The target is an HTH cro/C1-type domain-containing protein, possibly just one domain of it.

Target sequence: MGTKSARKIFSENLQRLMRNKNVDQKELAEAIGVTQPTISNWIKEVKYPRIKRIQTLADYFNVPKSELTEENFVVSKNQIAAHITPDVTEDEMREIINFIEYIKSKRNSDK

Starting nanobody (VHH), numbered sequentially along the chain like the target: QVQLQESGGGLVQPGGSLRLSCAASGTIIRYNNMGWYRQAPGKERELVASILRGNNLIYAESVEGRFTISRDNVKNTLYLQMNSLKPEDTAMYYCRDYDSHSWGQGTQVTVSS

Structure prediction before any mutation:
């Protein structure tokens, strides 16, 4: 049960982003200057794109590279951390933590 | 709603230059992925160049080093500077807005002696 492979994570994220933007493999391949089989190989987990291709995809979808390469949970933690700047007060931090706990407790109540 | 109007095509001798323009309305191209495509008679439409958010530039191998895609965000206009033109560059050239899935009507480029 451990961690998904990097290829599987990338494939799932890529397919989600394609659905959200309503773009198929042919159109995406044309836009970013690759062949349709190249896209298919990424989706089928046959290959993993080089970093330049990951950056091109991130630009196309208007997302950080991590939204392609990492699981959503890890991206969400990084996004939360980026918003907690040094000017956040101790009282504000407590309120943030309380809200996190509220969300977590609501999960149990809703099942 | 999104309208794209190409201009700047014409007849030019081999080795010459043209600059194509694509005036956009109903969208703000600064925020969009944009591209130029071309279609020669009897052939499928093919990518010439893309400009993606973050100014990531992609060129077809056949035009690399000769063509330059750019945009003017003030004029809301996409450009294609075409240098060292060859007869095989003869085609109808189309502006593409990837985000709205819109095409322009095209502008003809003819390279012949």
């Amino acid at each position: 049960m451990g961690t998904k492979s990097a290829r599987k994570i990338f494939s799932e994220n890529l397919q989600r982003l394609m659905r959200n933007k309503n773009v198929d493999q042919k159109e995406l391949a044309e836009a970013i200057g690759v062949t349709q089989p190249t896209i298919s190989n990424w989706i089928k987990e046959v290959k993993y794109p080089r970093i330049k291709r990951i950056q091109t995809l991130a630009d196309y979808f208007n997302v950080p590279k991590s939204e392609l390469t990492e699981e959503n949970f890890v991206v969400s933690k990084n996004q939360i951390a980026a918003h907690i700047t040094p000017d956040v007060t101790e009282d504000e931090m407590r309120e943030i933590i309380n809200f996190i706990e509220y969300i977590k407790s609501k999960r149990n109540s809703d099942k | 709603q999104v309208q794209l109007q190409e201009s700047g095509g014409g007849l030019v001798q081999p080795g010459g230059s043209l600059r194509l323009s694509c005036a956009a309305s109903g969208t703000i191209i600064r925020y969009n992925n944009m591209g130029w495509y071309r279609q020669a008679p009897g052939k499928e439409r093919e990518l010439v160049a893309s400009i993606l958010r973050g100014n990531n530039l992609i060129y077809a191998e056949s035009v690399e080093g000769r063509f330059t895609i750019s945009r003017d965000n003030v004029k809301n206009t996409l450009y294609l500077q075409m240098n060292s033109l060859k007869p095989e560059d003869t085609a109808m050239y189309y502006c593409r807005d990837y985000d709205s899935h819109s095409w322009g009507q095209g502008t003809q480029v003819t390279v012949s002696s």

All structures and binding effects described here are computed, and none has been measured.

The mutant N33S+H101N is predicted to be tolerated, with little net effect. In the binder's CDR1, N33 lies against target Y60 and hydrogen-bonds to its backbone, whereas serine bonds to the backbone of target D59. In CDR3, asparagine gives up the hydrogen bond from H101 to target E27. Elsewhere, binder E44 gains a salt bridge to target K26, and binder R53 moves away from the like charge of target K21. Gains and losses may cancel, and the starting sequence remains the best design so far.

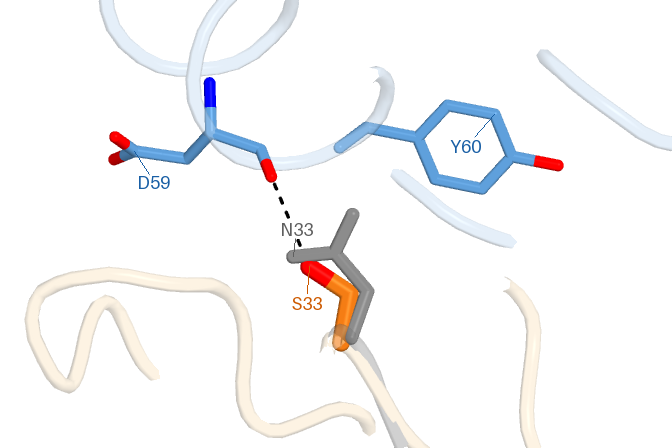
N33S is shown near target D59 and Y60, with the old side chain gray, the new one orange and target residues blue. Throughout, dashed lines are the polar contacts of just the one model drawn; the discussion ignores those that don't recur across predictions.

S50R+L52M is predicted to be damaging. Both positions are in the binder's CDR2, where S50 hydrogen-bonds to the backbone of target A31 and L52 rests on target Y60. The mutant has no reliable placement on the target, so its contacts are unknown. Arginine may be too long for a spot so close to a target helix, although methionine could share the blame.

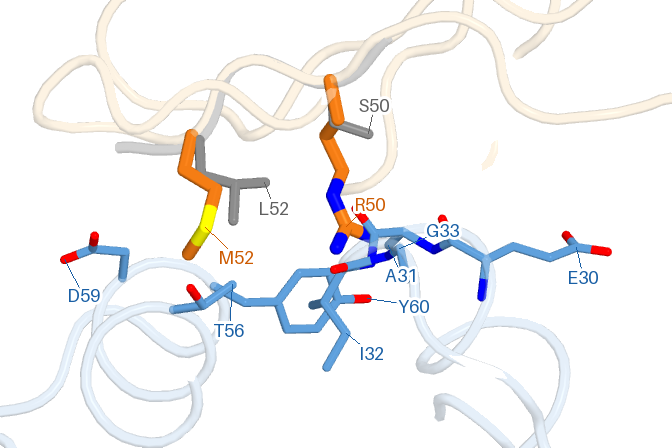
S50R and L52M are overlaid on the earlier pose, near target A31, I32 and Y60.

With N33A+Y98F, the effect is predicted to be advantageous. Alanine cannot make the side-chain hydrogen bond of binder N33 and only grazes target Y60. In CDR3, phenylalanine covers target A31 and Y60 as tyrosine did, suggesting that the ring matters more than its hydroxyl. Binder L52 and R53 now lie against target D59, and framework L47 replaces Y37 against target E30. The binder may be seated better, though neither change can be credited alone. Both are carried forward.

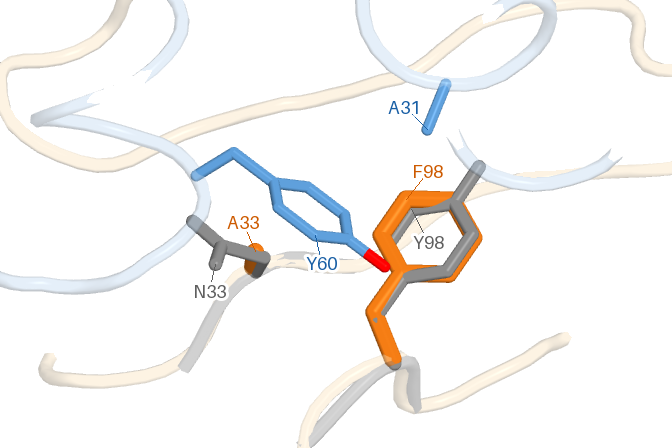
N33A and Y98F are shown with target A31 and Y60.

L52W+R53L is predicted to be severely damaging. In the best design so far, binder L52 sits on target D59 and Y60, while its CDR2 neighbor R53 hydrogen-bonds to the backbones of both. No dependable complex emerges for the mutant. Leucine has no side-chain donors to replace those of arginine, and tryptophan may crowd the space that L52 fills.

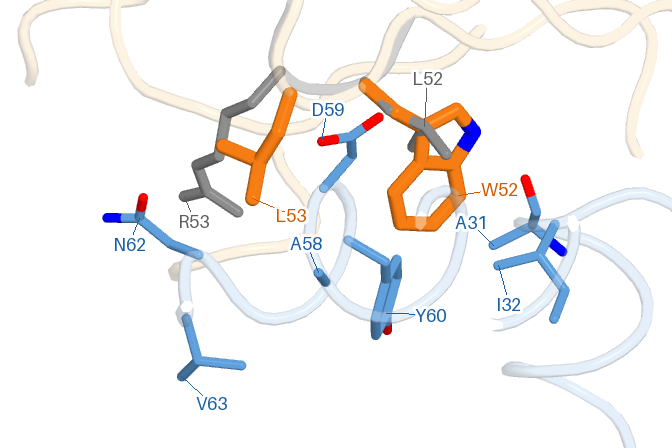
L52W and R53L are overlaid on the earlier pose, near target D59, Y60 and N62.

The pair R30E+D99N is predicted to be advantageous. Binder position 30, in CDR1, makes no lasting contact with either side chain. In CDR3, D99 trades its salt bridge to target K21 for a hydrogen bond from asparagine. Meanwhile, binder R53 leaves target K21 and the Y60 backbone, forming a salt bridge with D59 and hydrogen bonds with N62 and the A58 backbone. This better setting for a positive charge may explain the gain, though which change brings it about is unclear. The mutant becomes the best design so far.

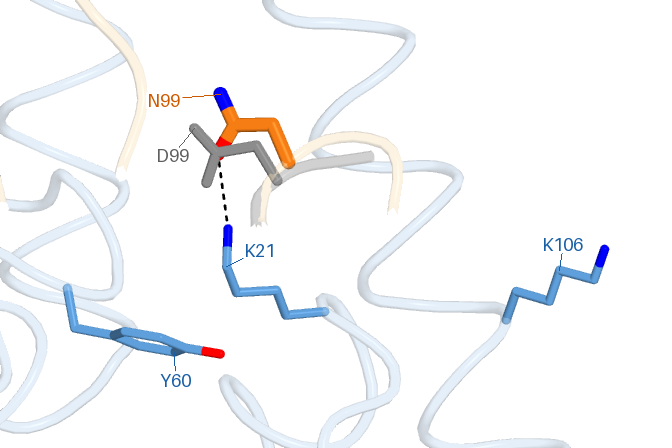
D99N is shown with target K21 and Y60.

For R53K+R96Q, the prediction is severely damaging. Binder R53 reaches target D59, N62 and the backbones of A58 and V63, while R96 in CDR3 forms a salt bridge with target E27. The mutant cannot be placed with confidence. Lysine keeps the charge at 53 but lacks the broad guanidinium group that serves several acceptors at once, and glutamine removes the charge at 96. Either loss could matter.

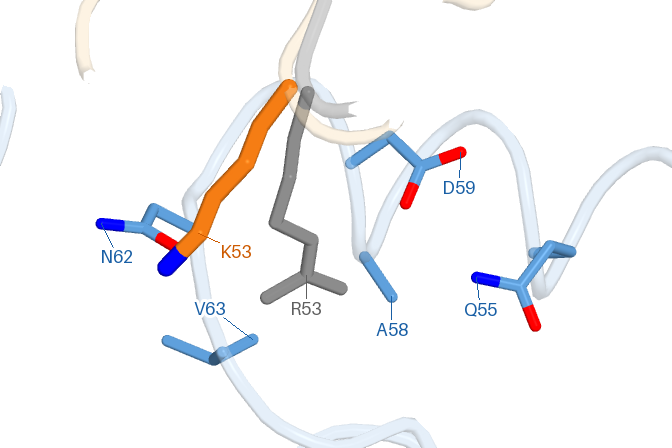
R53K is overlaid on the earlier pose, near target A58, D59, N62 and V63.

R96K+F98Y is predicted to be advantageous. Lysine preserves the binder's salt bridge to target E27, and the restored tyrosine covers target A31 and Y60 just as phenylalanine does. The new contact is a hydrogen bond from binder H101 to E27. Perhaps the slimmer lysine leaves room for histidine to share that carboxylate, but the two changes are not separated. Both join A33, E30 and N99 in the best design so far.

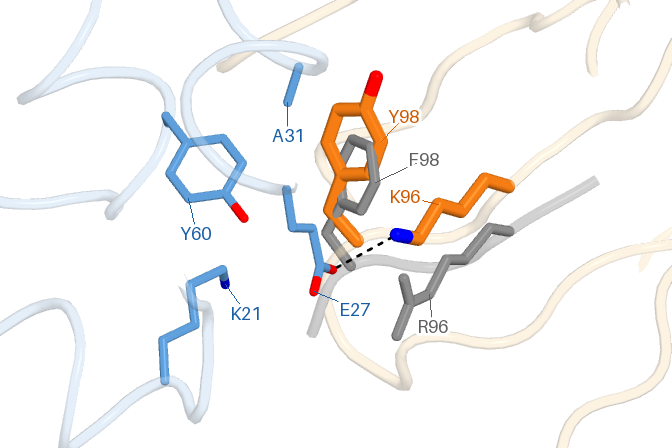
R96K and F98Y are shown with target E27, A31 and Y60.

Y98F+N99E is predicted to be strongly damaging. The binder's ring at 98 keeps its contacts with target A31 and Y60. Glutamate forms a salt bridge with target K21, which N99 now only brushes, while binder R53 loses its bond to the target A58 backbone. These small differences do not fully explain the drop. Since phenylalanine served in earlier best designs, glutamate is the likelier cause, and an added salt bridge is no guarantee of improvement.

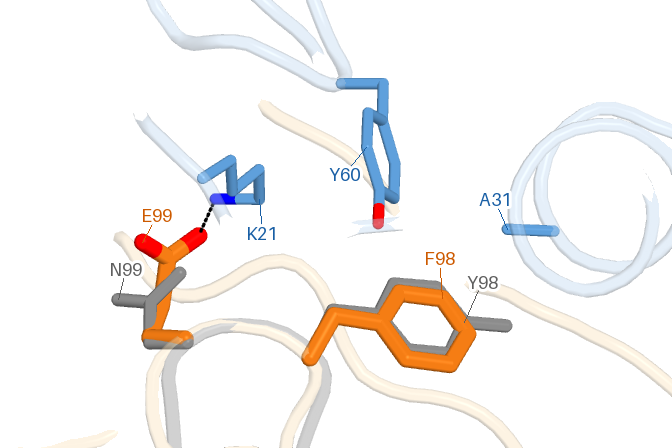
Y98F and N99E are shown with target K21, A31 and Y60.

The combination A33S+N56R is also predicted to be strongly damaging. Serine adds a hydrogen bond to the backbone of target D59, where binder A33 only skims Y60. In CDR2, N56 hydrogen-bonds to D59, and arginine turns this into a salt bridge while leaning on target T56. The contacts look favorable and do not account for the result.

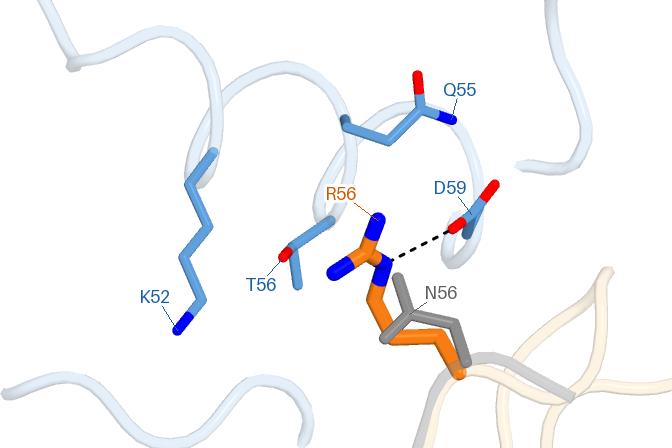
N56R is shown with target T56 and D59.

S50N+K96M is predicted to be damaging. Asparagine retains the hydrogen bond from binder position 50 to the target A31 backbone. Methionine resembles lysine in length but has no charge, so the salt bridge to target E27 gives way to a glancing contact. Binder A33 and Y98 gain packing against target Y60 and E27, respectively, apparently too little to compensate. The lost charge is a plausible cause, though the larger residue at 50 may contribute.

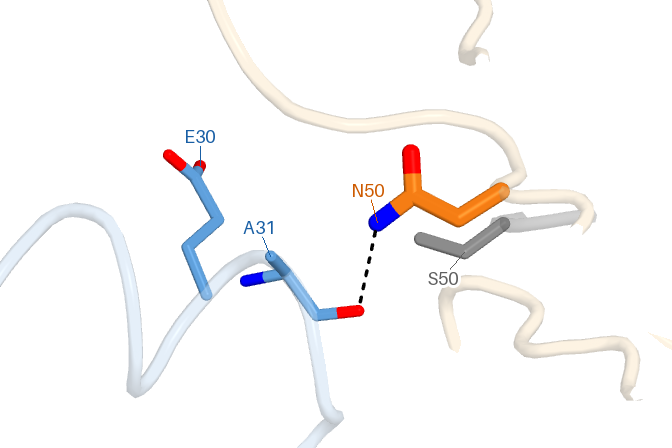
S50N is shown with target E30 and A31.

The changes R53Y+H101N are predicted to be very damaging. Tyrosine lies against target D59, Y60 and N62 and makes a main-chain hydrogen bond with D59, but the salt bridge and hydrogen bonds of binder R53 are gone. Binder H101 touches target V23 and bonds to E27 and the backbones of K21 and N22, of which asparagine keeps only the N22 bond. The salt bridge from binder K96 to E27 also disappears. H101N was part of a tolerated mutant earlier, which casts suspicion on R53Y, although the surrounding sequence has since changed.

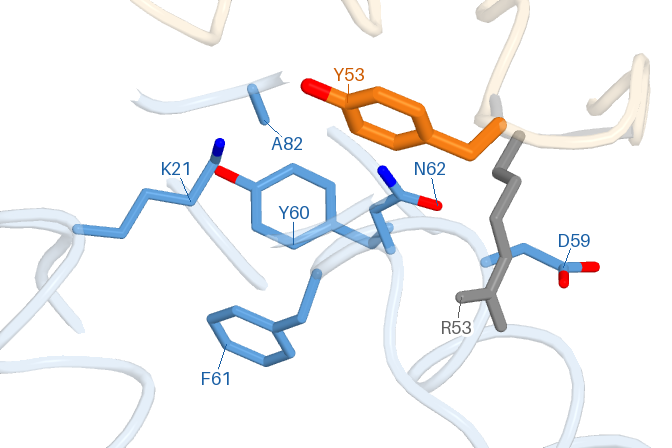
R53Y is shown with target D59, Y60 and N62.

N56Y+K96F is predicted to be heavily damaging. The binder loses the hydrogen bond from N56 to target D59 and the salt bridge from K96 to target E27, and it adopts a different pose. Y56 now meets target F73, I97, I100 and E101, while F96 rests on target P86. Replacing two polar groups with aromatic rings probably spoils the match to the acidic site, and the new hydrophobic contacts do not appear to make up for it.

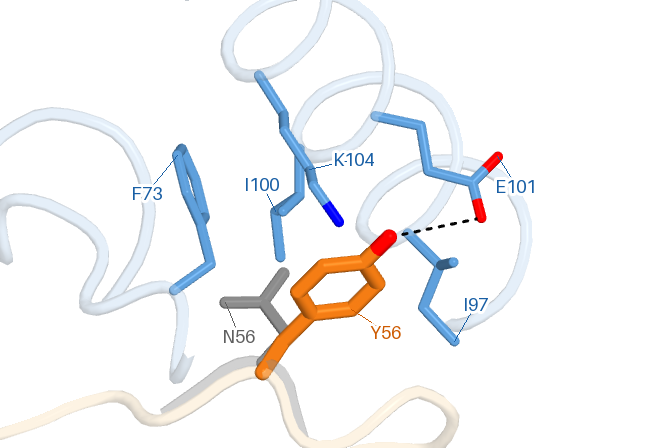
N56Y is shown with target F73, I97, I100 and E101.

In the case of L52V+R53V, the effect is predicted to be severely damaging. The modelling finds no trustworthy pose. Valine is shorter than leucine and may fail to reach target D59 and Y60 from binder position 52. At 53, it can supply neither the charge nor the side-chain hydrogen bonds with which arginine holds D59 and the loop beyond it.

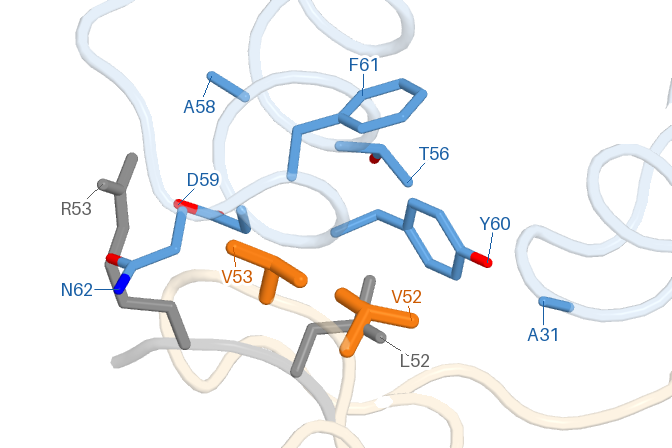
L52V and R53V are overlaid on the earlier pose, near target D59, Y60 and N62.

N56R+H101Q is predicted to be tolerated, about level with the best design so far, which is retained. Binder R56 again replaces a hydrogen bond to target D59 with a salt bridge and touches T56. Glutamine keeps the bond from binder position 101 to the target K21 backbone and adds one to Y60, but drops the contacts with N22, V23 and E27. Binder K96 loses its salt bridge to E27, so that pairing seems dispensable in some settings. Arginine can evidently be accommodated at 56, suggesting that the damage from A33S+N56R involves the serine or the combination.

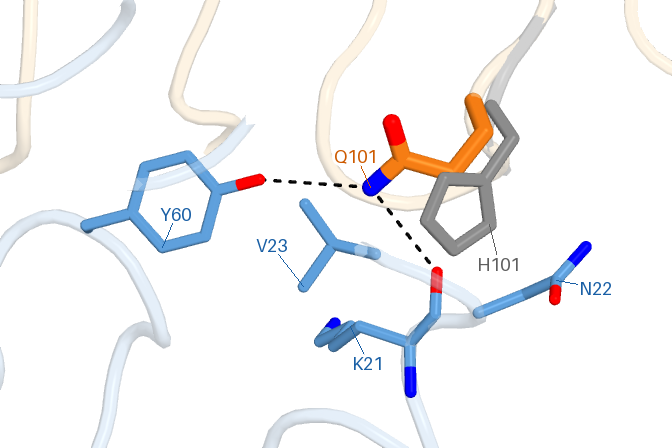
H101Q is shown with target K21, N22, V23 and Y60.

R53Y+N56R is predicted to be very damaging. Binder R56 pairs with target D59 and lies along T56, while Y53 packs against D59 and N62 and bonds to D59 through its main chain. The hydrogen bonds from R53 to target A58, N62 and V63 vanish, and the pose shifts. A salt bridge to D59 from another position apparently cannot replace the whole R53 network.

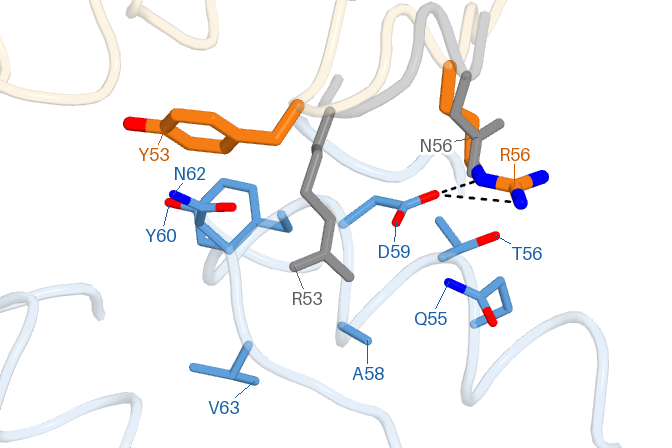
R53Y and N56R are shown with target T56, D59 and N62.

For S50Y+N99D, the outcome is predicted to be severely damaging. Binder S50 bonds to the target A31 backbone and N99 is only just in reach of target K21, but the mutant has no convincing pose to compare. Aspartate was compatible with this site in the starting design, so the more likely obstacle is a tyrosine ring in the space of a serine.

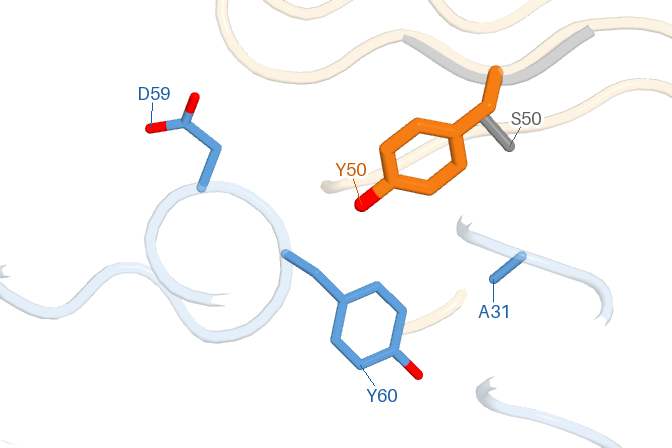
S50Y is overlaid on the earlier pose, near target A31, D59 and Y60.

The mutant N56Y+Y98T is predicted to be heavily damaging. Its position on the target is too uncertain for contacts to be assigned. Threonine is probably too small to span target A31 and Y60 as binder Y98 does, and tyrosine at 56 puts a bulky ring where a compact amide bonds to target D59. Their separate effects are unknown.

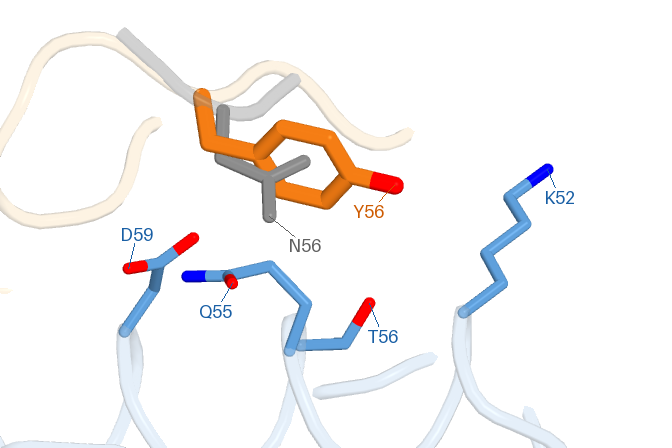
N56Y is overlaid on the earlier pose, near target T56 and D59.

S50N+I58V is predicted to be strongly damaging. Binder N50 keeps the bond to the target A31 backbone, adds one to the E30 backbone and presses against A31. In CDR2, valine still touches target I32, as I58 does, and framework Y37 gains a hydrogen bond to target E30. The contacts offer no clear explanation. Asparagine may fit too tightly, or the shorter valine may cover I32 less well.

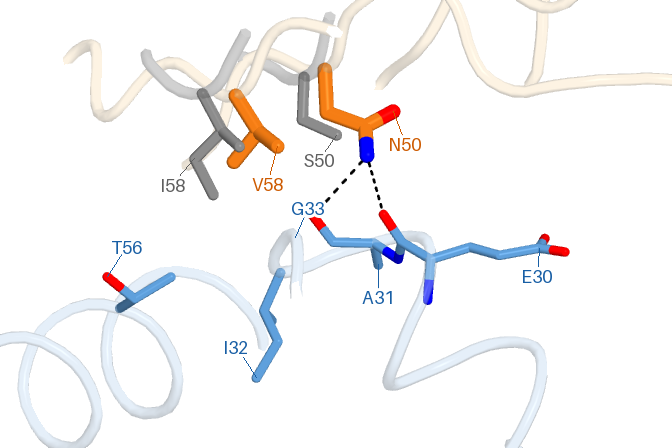
S50N and I58V are shown with target E30, A31 and I32.

The best design overall is R30E+N33A+R96K+D99N, with position 98 back at its original tyrosine. It is predicted to be strongly advantageous relative to the start, and its modelled interface is moderately confident.

Final sequence: QVQLQESGGGLVQPGGSLRLSCAASGTIIEYNAMGWYRQAPGKERELVASILRGNNLIYAESVEGRFTISRDNVKNTLYLQMNSLKPEDTAMYYCKDYNSHSWGQGTQVTVSS

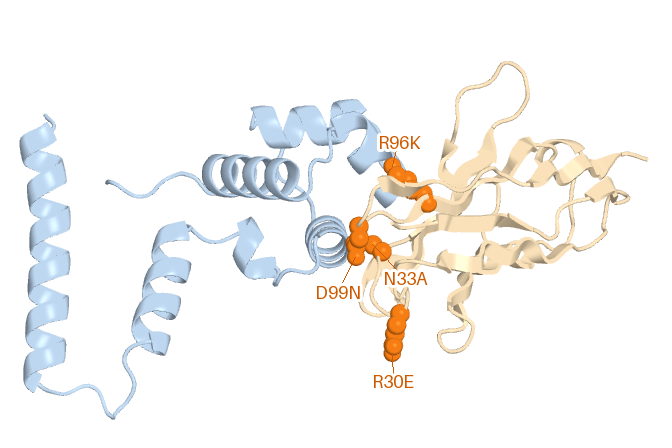
The final complex is shown with the target pale blue, the binder pale orange and the side chains that differ from the start as orange spheres.

Against this target, the predictions favor a binder that covers a small hydrophobic patch and offers hydrogen-bond donors and positive charge around it. Since the changes come in pairs, each preference is an inference. The patch, formed by target A31, I32 and Y60, suits an aromatic ring at binder position 98, leucine at 52 and isoleucine at 58, with framework L47 alongside. Position 50 favors a small serine that can bond to the A31 backbone.

At one edge, binder R53 engages target D59, N62 and the nearby backbone, and every mutant replacing it is predicted to be damaging. Asparagine at binder position 56 supports it at D59, with arginine acceptable in one combination. At the other edge, lysine at 96 and histidine at 101 suit target E27 and the stretch from K21 to V23. Alanine at 33 and neutral asparagine at 99 belong to the favored combination, as does glutamate at 30, which has no persistent contact.

The predictions argue against larger residues at binder position 50, aromatic residues at 56, uncharged residues at 96, loss of the ring at 98 and a return to an acid at 99. They also discourage adding salt bridges or hydrogen bonds for their own sake, since several mutants gain them and still fare worse.